Designing a nanobody against a Corynebacterium biotin ligase

The starting design was a nanobody of 115 residues, modelled with its CDR2 running along a strand of the target and its CDR3 resting near the target's C-terminal end. That target was biotin--[biotin carboxyl-carrier protein] ligase from Corynebacterium. All structures and binding effects here were computed, so experiments might tell a different story.

The target sequence: MNFSPTPSRAPLDNERLQKELVDNGPFSQVVYKEVTGSTNADLLDLAGRGAPDWTIATVERQDRGRGRLGRPWRAPQGAQSIFSVLFRVSEAELDKIGTIPLACGLAMMDTLRELEVSGAGLKWPNDVLINGKKLCGILVEATGFDSQPAVVIGMGTNISLTVDELPVPHATSIALEGVEIDRTSFLITVLTHLRTRLEQWQGGDIAWLDDYRAVCTSIGQDVRVILPGDNELLGKAIGVDSGGHIRVQDATGHVHTLNAGEITHLRLQ

The starting nanobody: QLQLVESGGGLVQAGGSMRLSCAASRNSGVSVDGWHRQAPGKQRELVAKIMEGVILLADSVKGRFTISRDNTKNTVYLQMNSLKVEDTAVYYCAATGVFTSDVYWGQGTQVTVSS

Folding the sequences together gives this model.
């Protein structure tokens, strides 16, 4: 029998988070709670109160997510990694914040690679999929446009949910993909990669976009774009430009760049 | 002709809630993506905008307002909670061209918060 109590359901080790992320790491503070409404909301509030860059909020359980519609289901306690990061940006960087979700998705791909999770890829812009099933929700919120701009990056990742515990049939978890990891180790790993990718984003070198393109499974896919006049554009997603916009080539060879995304993968498996 | 169809609005007591929605017609060429507001005697200001993967929130509404989008209906929603008298304004829906950066506006809907 290979069952042992999996550490992925143990409470987060806040002492270890403080030591590895703050004392011996690059983050300014970790705010740990048993429960909150939304870690993004908590950090938006702290940002308005002057919290330092690289503040992390993490919880055992979220009991009210913003934008959640009427669903009574909640993940079992200890089954998800839930955190937010405060990332302060300059006024000059506001023009490119639309690419932050791509960098966040890429950081999750770095994490999954380190954990040896196979079959992972990004659906443009930042849907993290493993064999077509969603692993992670990413919510990026920006505020402070008239004062001190700040970005709050929220990530919720399914760690140890079983098939019966999934909220929807097209979701998965790290455990369902054959990897066991405790949530404290996962959180340290993903935050470390997130810090690296956000620093690359902030440094202005667009080479990280080549790394994104390499793991973006939308590139090469046949896609549907919803167009005016009851028409649709069918084409192939052929790339992502330097502004993070997907490029779609139609049957005549003409390339369209989407400023506002309404695409569906036409999967021919 | 592009039309942004706004619904919701009206009178509400302070502390109350209200939900606005805005949809583009089927033949629109735009993605409905945001809300702005204009109080009497003030300039129009951003309230909330939803882009691919990023939500922008005005400082004055963070924690109280939530923007969401139904991609299949090309519809954006603004859930307004814990309303304050200073939220009284005309609320304008905004949309962005799918292949352009042009911004299009709705006619606006009045929200009045009474104490």
């Amino acid at each position: 029998m290979n069952f042992s109590p999996t550490p992925s359901r143990a409470p987060l080790d806040n002492e270890r988070l403080q030591k590895e992320l703050v004392d011996n790491g690059p983050f300014s503070q970790v705010v740990y709670k048993e429960v909150t409404g939304s870690t993004n909301a908590d950090l938006l509030d702290l940002a308005g109160r002057g919290a330092p860059d690289w503040t992390i909020a993490t919880v055992e359980r979220q009991d009210r997510g913003r934008g959640r519609l009427g669903r009574p289901w909640r993940a079992p306690q200890g089954a998800q990694s839930i955190f937010s990061v405060l990332f302060r940006v300059s006024e000059a960087e506001l023009d490119k914040i639309g690419t932050i979700p791509l960098a966040c998705g890429l950081a999750m791909m770095d994490t999954l690679r380190e954990l040896e999770v196979s079959g992972a890829g990004l659906k443009w812009p930042n849907d993290v999929l493993i064999n077509g099933k969603k692993l992670c929700g990413i919510l990026v919120e920006a505020t402070g446009f008239d004062s001190q701009p700040a970005v709050v990056i929220g990530m919720g990742t399914n760690i140890s949910l079983t098939v019966d515990e999934l909220p929807v049939p097209h979701a998965t978890s790290i455990a369902l993909e054959g990897v066991e990891i405790d949530r404290t180790s996962f959180l340290i790993t993903v935050l470390t990669h997130l810090r690296t990718r956000l620093e690359q984003w902030q440094g202005g070198d667009i080479a990280w976009l080549d790394d994104y393109r390499a793991v973006c499974t939308s590139i090469g896919q046949d896609v549907r774009v919803i167009l005016p006049g009851d028409n649709e554009l069918l084409g192939k997603a052929i790339g992502v430009d330097s502004g993070g916009h997907i490029r779609v080539q139609d049957a005549t060879g003409h390339v369209h760049t989407l400023n506002a995304g309404e695409i569906t993968h036409l999967r021919l498996q | 002709q592009l039309q942004l169809v706004e619904s919701g609005g009206g009178l509400v007591q302070a502390g109350g809630s209200m939900r606005l929605s805005c949809a583009a017609s089927r033949n629109s060429g735009v993605s409905v993506d945001g809300w702005h507001r204009q109080a009497p005697g003030k300039q129009r200001e951003l309230v909330a905008k939803i882009m691919e993967g990023v939500i922008l929130l005005a400082d004055s509404v963070k924690g109280r307002f939530t923007i969401s989008r139904d991609n299949t209906k090309n519809t954006v929603y603004l859930q307004m909670n814990s309303l304050k008298v200073e939220d009284t304004a005309v609320y304008y829906c905004a949309a962005t061209g799918v292949f352009t950066s042009d911004v299009y506006w709705g006619q606006g809907t009045q929200v009045t918060v009474s104490s």

Residues are numbered sequentially along each chain, without an antibody scheme. In CDR2, Ile55 and Leu57 made backbone hydrogen bonds with the target strand that includes Val140 and Ala142, while the nanobody's Val54 leaned on the target's helical Ile97 and Pro101. In CDR3, the backbones of Val98 and Thr100 bonded to the target's Asn259. The framework also took part, with Asp59 bonding to the target's Thr143, Gly144 and Ser147. Each design was compared with the best so far, which we will call the baseline.

1. The first design put tyrosine in place of Phe99, a CDR3 residue that lay against the target's Leu227, His256 and Leu258. Here the mutation raised predicted binding, and Tyr99 entered the baseline. The new ring kept the target's His256 and Leu258 but left Leu227, and the nanobody's Ile55 drew away from the target's Leu139 and Glu141. A hydroxyl may suit a partly exposed ring, but the contacts did not explain the gain.

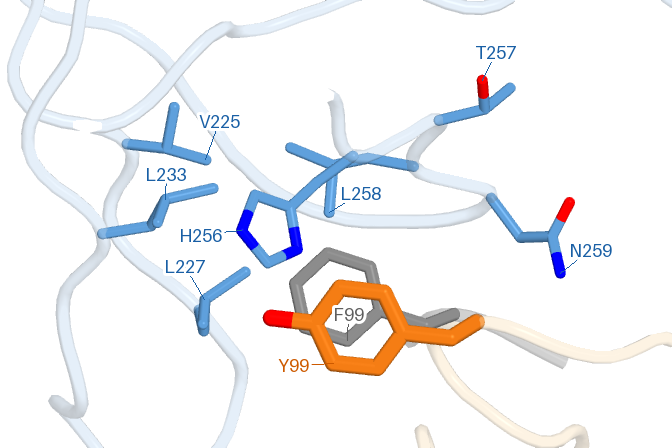
Tyrosine (orange) in place of Phe99 (gray), with target residues in blue, including Leu227, His256 and Leu258. The close-ups each come from a single predicted structure, whose polar contacts are dashed; a bond that most other predictions lack is treated as absent in the text.

2. Next came serine in place of Asn27, in CDR1, where the asparagine only grazed the target's Asn231. Bearing this mutation, the nanobody was predicted to bind with about the same strength, so the baseline stayed. Serine did form a hydrogen bond to that target residue, but such a bond may do little more than replace one with water.

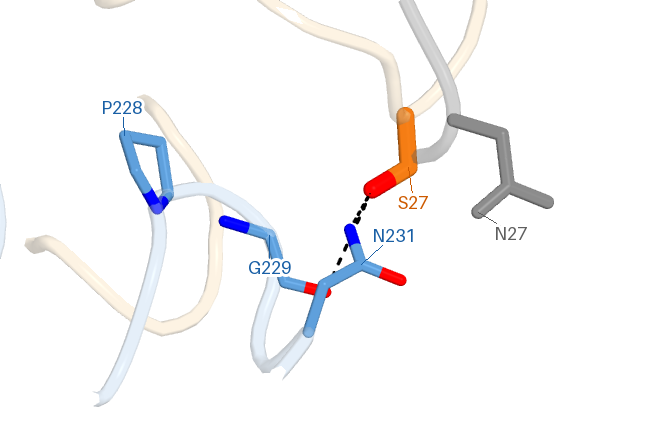
Serine in place of Asn27, beside the target's Pro228, Gly229 and Asn231.

3. This design carried threonine in place of Ser31, a CDR1 residue in light contact with the target's Pro228 and Ala260. Between variant and baseline, the predicted advantage went to the baseline. Threonine's extra methyl group came with closer packing against both target residues, which suggests that more bulk crowded this spot.

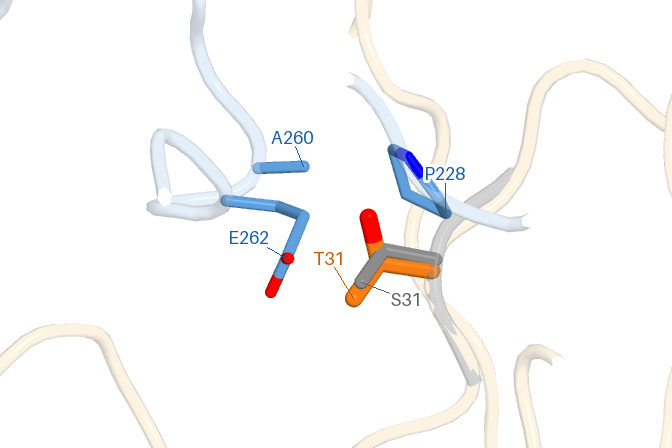
Threonine in place of Ser31, near the target's Pro228, Ala260 and Glu262.

4. In CDR3, valine went in place of Gly97, whose backbone hydrogen-bonded to the target's Asn259. Due to this mutation, the modelled interaction was severely undermined, and glycine stayed. The variant could not be placed reliably on the target, leaving no new contacts to read. Glycine allows backbone shapes that branched valine resists, and the loop may have needed one of them.

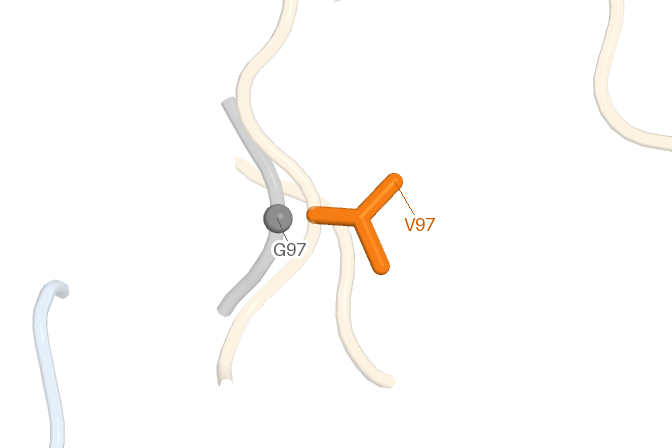
Valine in place of Gly97, with the variant overlaid on the baseline's pose.

5. Three mutations came together: leucine in place of Gly53 in CDR2, and, in CDR3, asparagine in place of Tyr99 and glutamine in place of Thr100. On the target, the glycine had brushed Pro101 and Val140, the tyrosine had covered His256 and Leu258, and the threonine's backbone had bonded to Asn259. In silico, the combination left affinity about where it was, and it was not kept. Leu53 nestled against the target's Pro101, Pro125 and Ala260, but Asn99 found no lasting partner and Gln100 only skimmed the target's Asn259 and Glu262. Framework contacts with the target's Gly229 and Asp230 also went. Gains around CDR2 may have offset losses elsewhere.

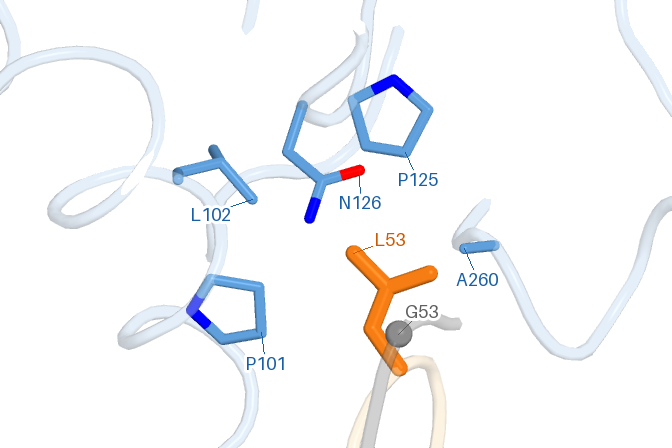
Leucine in place of Gly53, among the target's Pro101, Pro125 and Ala260.

6. Another combination put serine in place of Leu56 in CDR2, with alanine in place of Gly97 and phenylalanine in place of Tyr99 in CDR3. The old residues had met the target at Phe145, at Asn259, and at His256 and Leu258, respectively. Here the mutations sharply lowered predicted binding, and all were dropped. No dependable binding arrangement emerged. The starting design had accommodated Phe99, so suspicion fell on the loss of Gly97, as in design 4, although removing the hydrophobic Leu56 may have contributed.

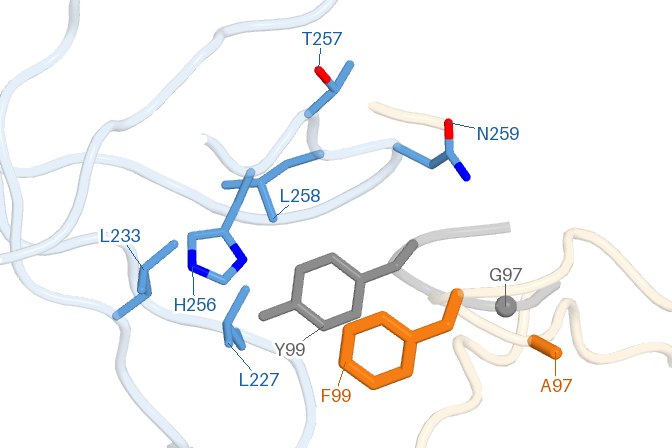
Phenylalanine in place of Tyr99 and alanine in place of Gly97, overlaid on the baseline's pose near the target's His256, Leu258 and Asn259.

7. Then came isoleucine in place of Val98, the CDR3 residue that touched the target's Pro228 and paired backbones with its Asn259. With this mutation, the nanobody was expected to bind about as strongly as before, and valine stayed. Isoleucine kept the proline contact without the backbone bond, while the nanobody's Glu52 reached the target's Ala260. These small changes may have balanced out.

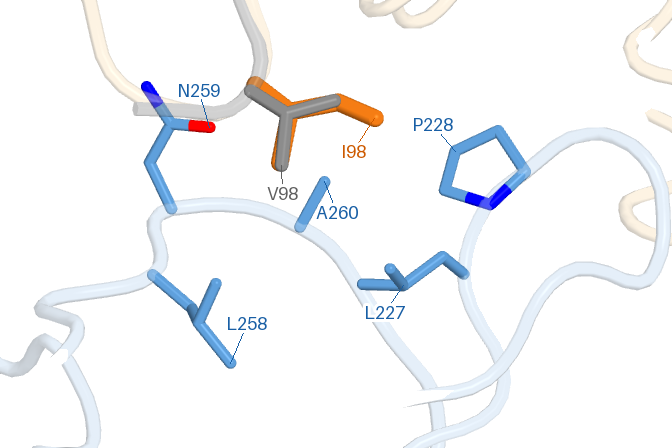
Isoleucine in place of Val98, beside the target's Pro228, Asn259 and Ala260.

8. This design had alanine in place of Gly53, the CDR2 residue that just reached the target's Pro101 and Val140. Against the baseline, the computed advantage went to the variant, and Ala53 was carried forward. Alanine rested on the target's Pro101 and made a backbone-to-backbone hydrogen bond with its Val140. Nearby, the nanobody's Ile55 regained the target's Leu139, and its Leu56 met the target's Ile97. A methyl group probably filled a small gap while steadying the backbone for strand pairing.

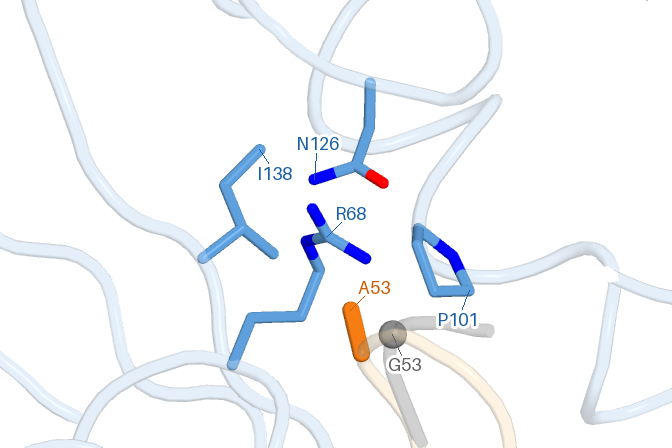
Alanine in place of Gly53, with the target's Arg68, Pro101, Asn126 and Ile138.

9. Also in CDR2, glutamine went in place of Met51, which had no consistent contact with the target. The modelled interaction was essentially undisturbed by this mutation, and the baseline stood. Glutamine found no regular partner either, which probably explains why swapping a hydrophobic side chain for a polar one mattered so little.

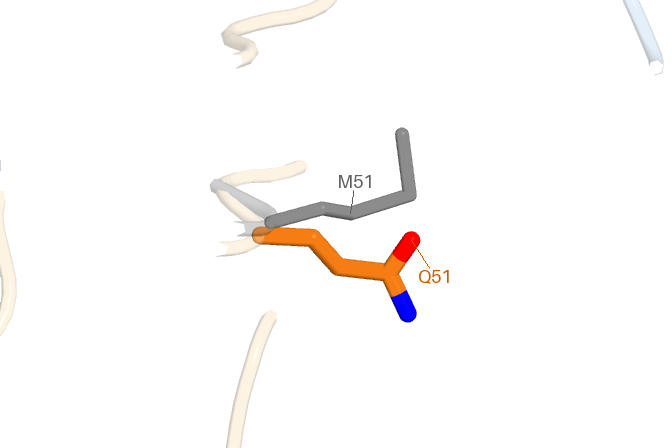
Glutamine in place of the nanobody's Met51.

10. This design put glutamine in place of each of Met51, Glu52 and Leu57, all in CDR2. In the baseline, Met51 had no steady partner, Glu52 bonded to the backbone of the target's Gly261, and Leu57 used its own backbone to hold the target's Ala142 and Thr143. In silico, the trio raised affinity, and all three joined the baseline. The earlier bonds survived, Gln57 added a hydrogen bond to the target's Glu141, and Gln52 settled against the target's Trp124, although the nanobody's Val54 lost the target's Val140. Gln51 still had no partner and had been neutral alone. The gain therefore probably came from the new bond, the removal of charge at position 52, or both.

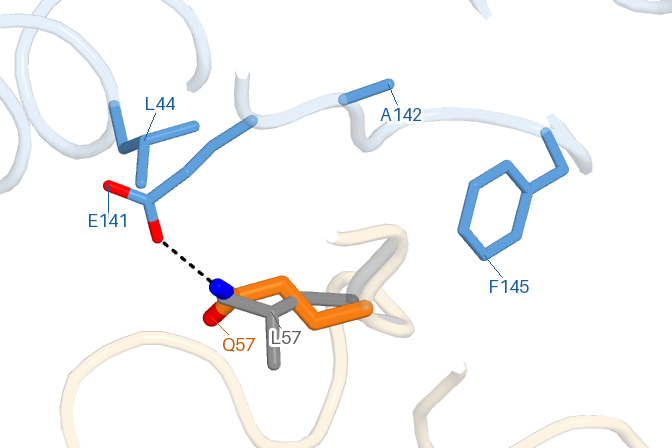
Glutamine in place of Leu57, near the target's Leu44, Glu141, Ala142 and Phe145.

11. Back in CDR1, aspartate went in place of Asn27, which lightly touched the target's Asn231. Here the mutation kept predicted binding steady, and it was not adopted. Aspartate made the same faint contact, and elsewhere the nanobody's Glu45 no longer sat near the target's similarly charged Asp146. Together with the serine result, this suggested a tolerant position at the rim of the interface.

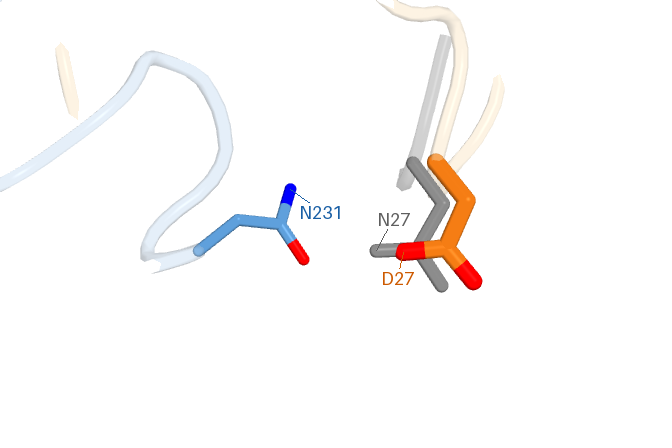
Aspartate in place of Asn27, beside the target's Asn231.

12. Next was tyrosine in place of Val54, the CDR2 residue seated on the target's Ile97 and Pro101. Bearing this mutation, the nanobody was predicted to bind less strongly, so valine stayed. The ring touched the target's Gly98, Pro101 and Val140, and the nanobody's Ala53 reached the target's Pro125. However, Ala53 lost its backbone bond to the target's Val140, and the nanobody's Gln52 and Leu56 came off the target's Trp124 and Ile97, respectively. The large ring seemed to make room by displacing its neighbours.

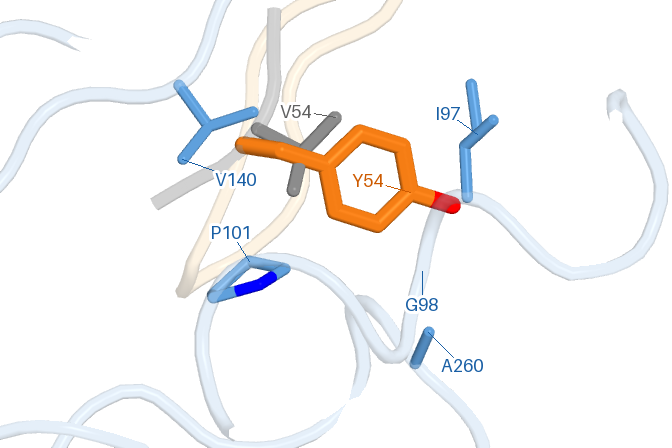
Tyrosine in place of Val54, among the target's Ile97, Gly98, Pro101 and Val140.

13. This design combined glycine in place of Gln52 in CDR2 with glycine in place of Thr100 and valine in place of Asp102 in CDR3. The glutamine had engaged the target's Trp124 and Gly261, the threonine's backbone had bonded to the target's Asn259, and the aspartate had no stable contact. In the predicted comparison, the baseline won by a wide margin. The variant sat differently, with neither glycine holding the target and Val102 on the target's Ile97, Pro101 and Val140, the patch CDR2 had occupied. Losing two anchors while gaining a hydrophobic side chain may have prompted the shift, but no single mutation could be blamed.

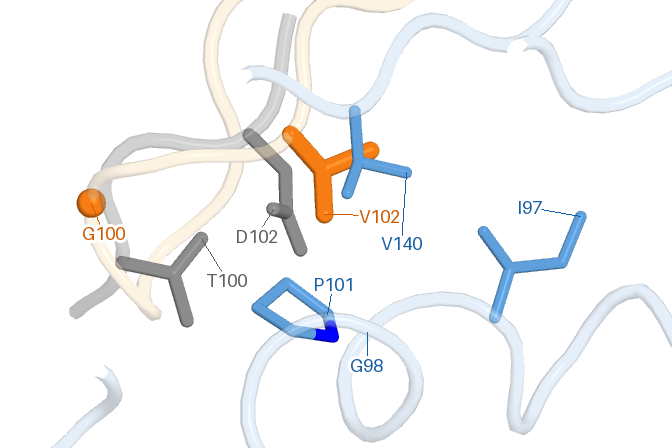
Valine in place of Asp102 and glycine in place of Thr100, with the baseline overlaid on the variant's pose near the target's Ile97, Pro101 and Val140.

14. In CDR1, arginine went in place of Ser31, which grazed the target's Pro228 and Ala260. Due to this mutation, the computed interaction was weakened, and serine stayed. Arginine pressed on both target residues, while the nanobody's Gln52 traded the target's Trp124 and Gly261 for its Gly98 and Gly243. As with threonine, a larger side chain seemed to fit poorly here.

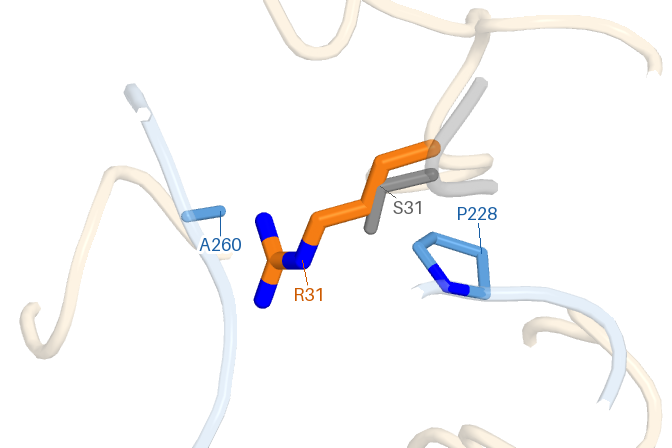
Arginine in place of Ser31, beside the target's Pro228 and Ala260.

The best overall was design 10, with a confidently modelled interface and far better predicted binding than the start. It carried glutamine in place of Met51, Glu52 and Leu57, alanine in place of Gly53, and tyrosine in place of Phe99.

Its sequence: QLQLVESGGGLVQAGGSMRLSCAASRNSGVSVDGWHRQAPGKQRELVAKIQQAVILQADSVKGRFTISRDNTKNTVYLQMNSLKVEDTAVYYCAATGVYTSDVYWGQGTQVTVSS

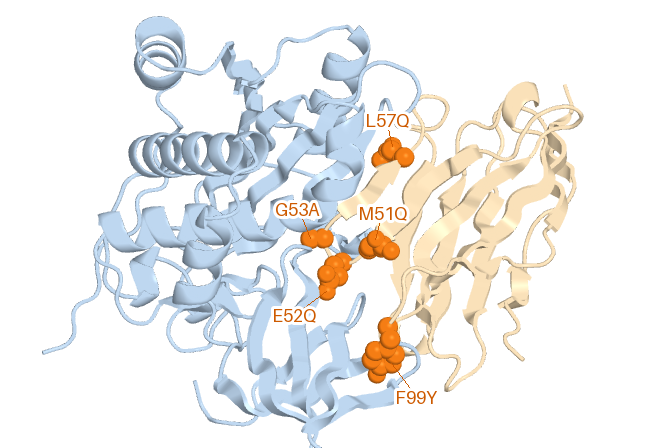
The final complex, with the target in pale blue, the nanobody in pale orange and the side chains that differ from the start as orange spheres.

So what did this target want from a binder? The predictions favored a CDR2 that paired its backbone with the target's Val140 and Ala142, using a small alanine at nanobody position 53, a compact valine at 54 and hydrophobic residues at 55 and 56. They favored glutamines at 52 and 57, tested together, facing the target's Trp124 and Glu141. In CDR3, they favored glycine at 97, an aliphatic residue at 98 and tyrosine over phenylalanine at 99, with the backbone holding the target's Asn259.

Nanobody positions 27 and 51 tolerated what was tried. The predictions argued against enlarging Ser31, putting a bulky ring at 54, replacing Gly97, or stripping the side chains from 52 and 100 while making 102 hydrophobic. Added contact tended to help the modelled binding when the existing backbone bonds stayed in place.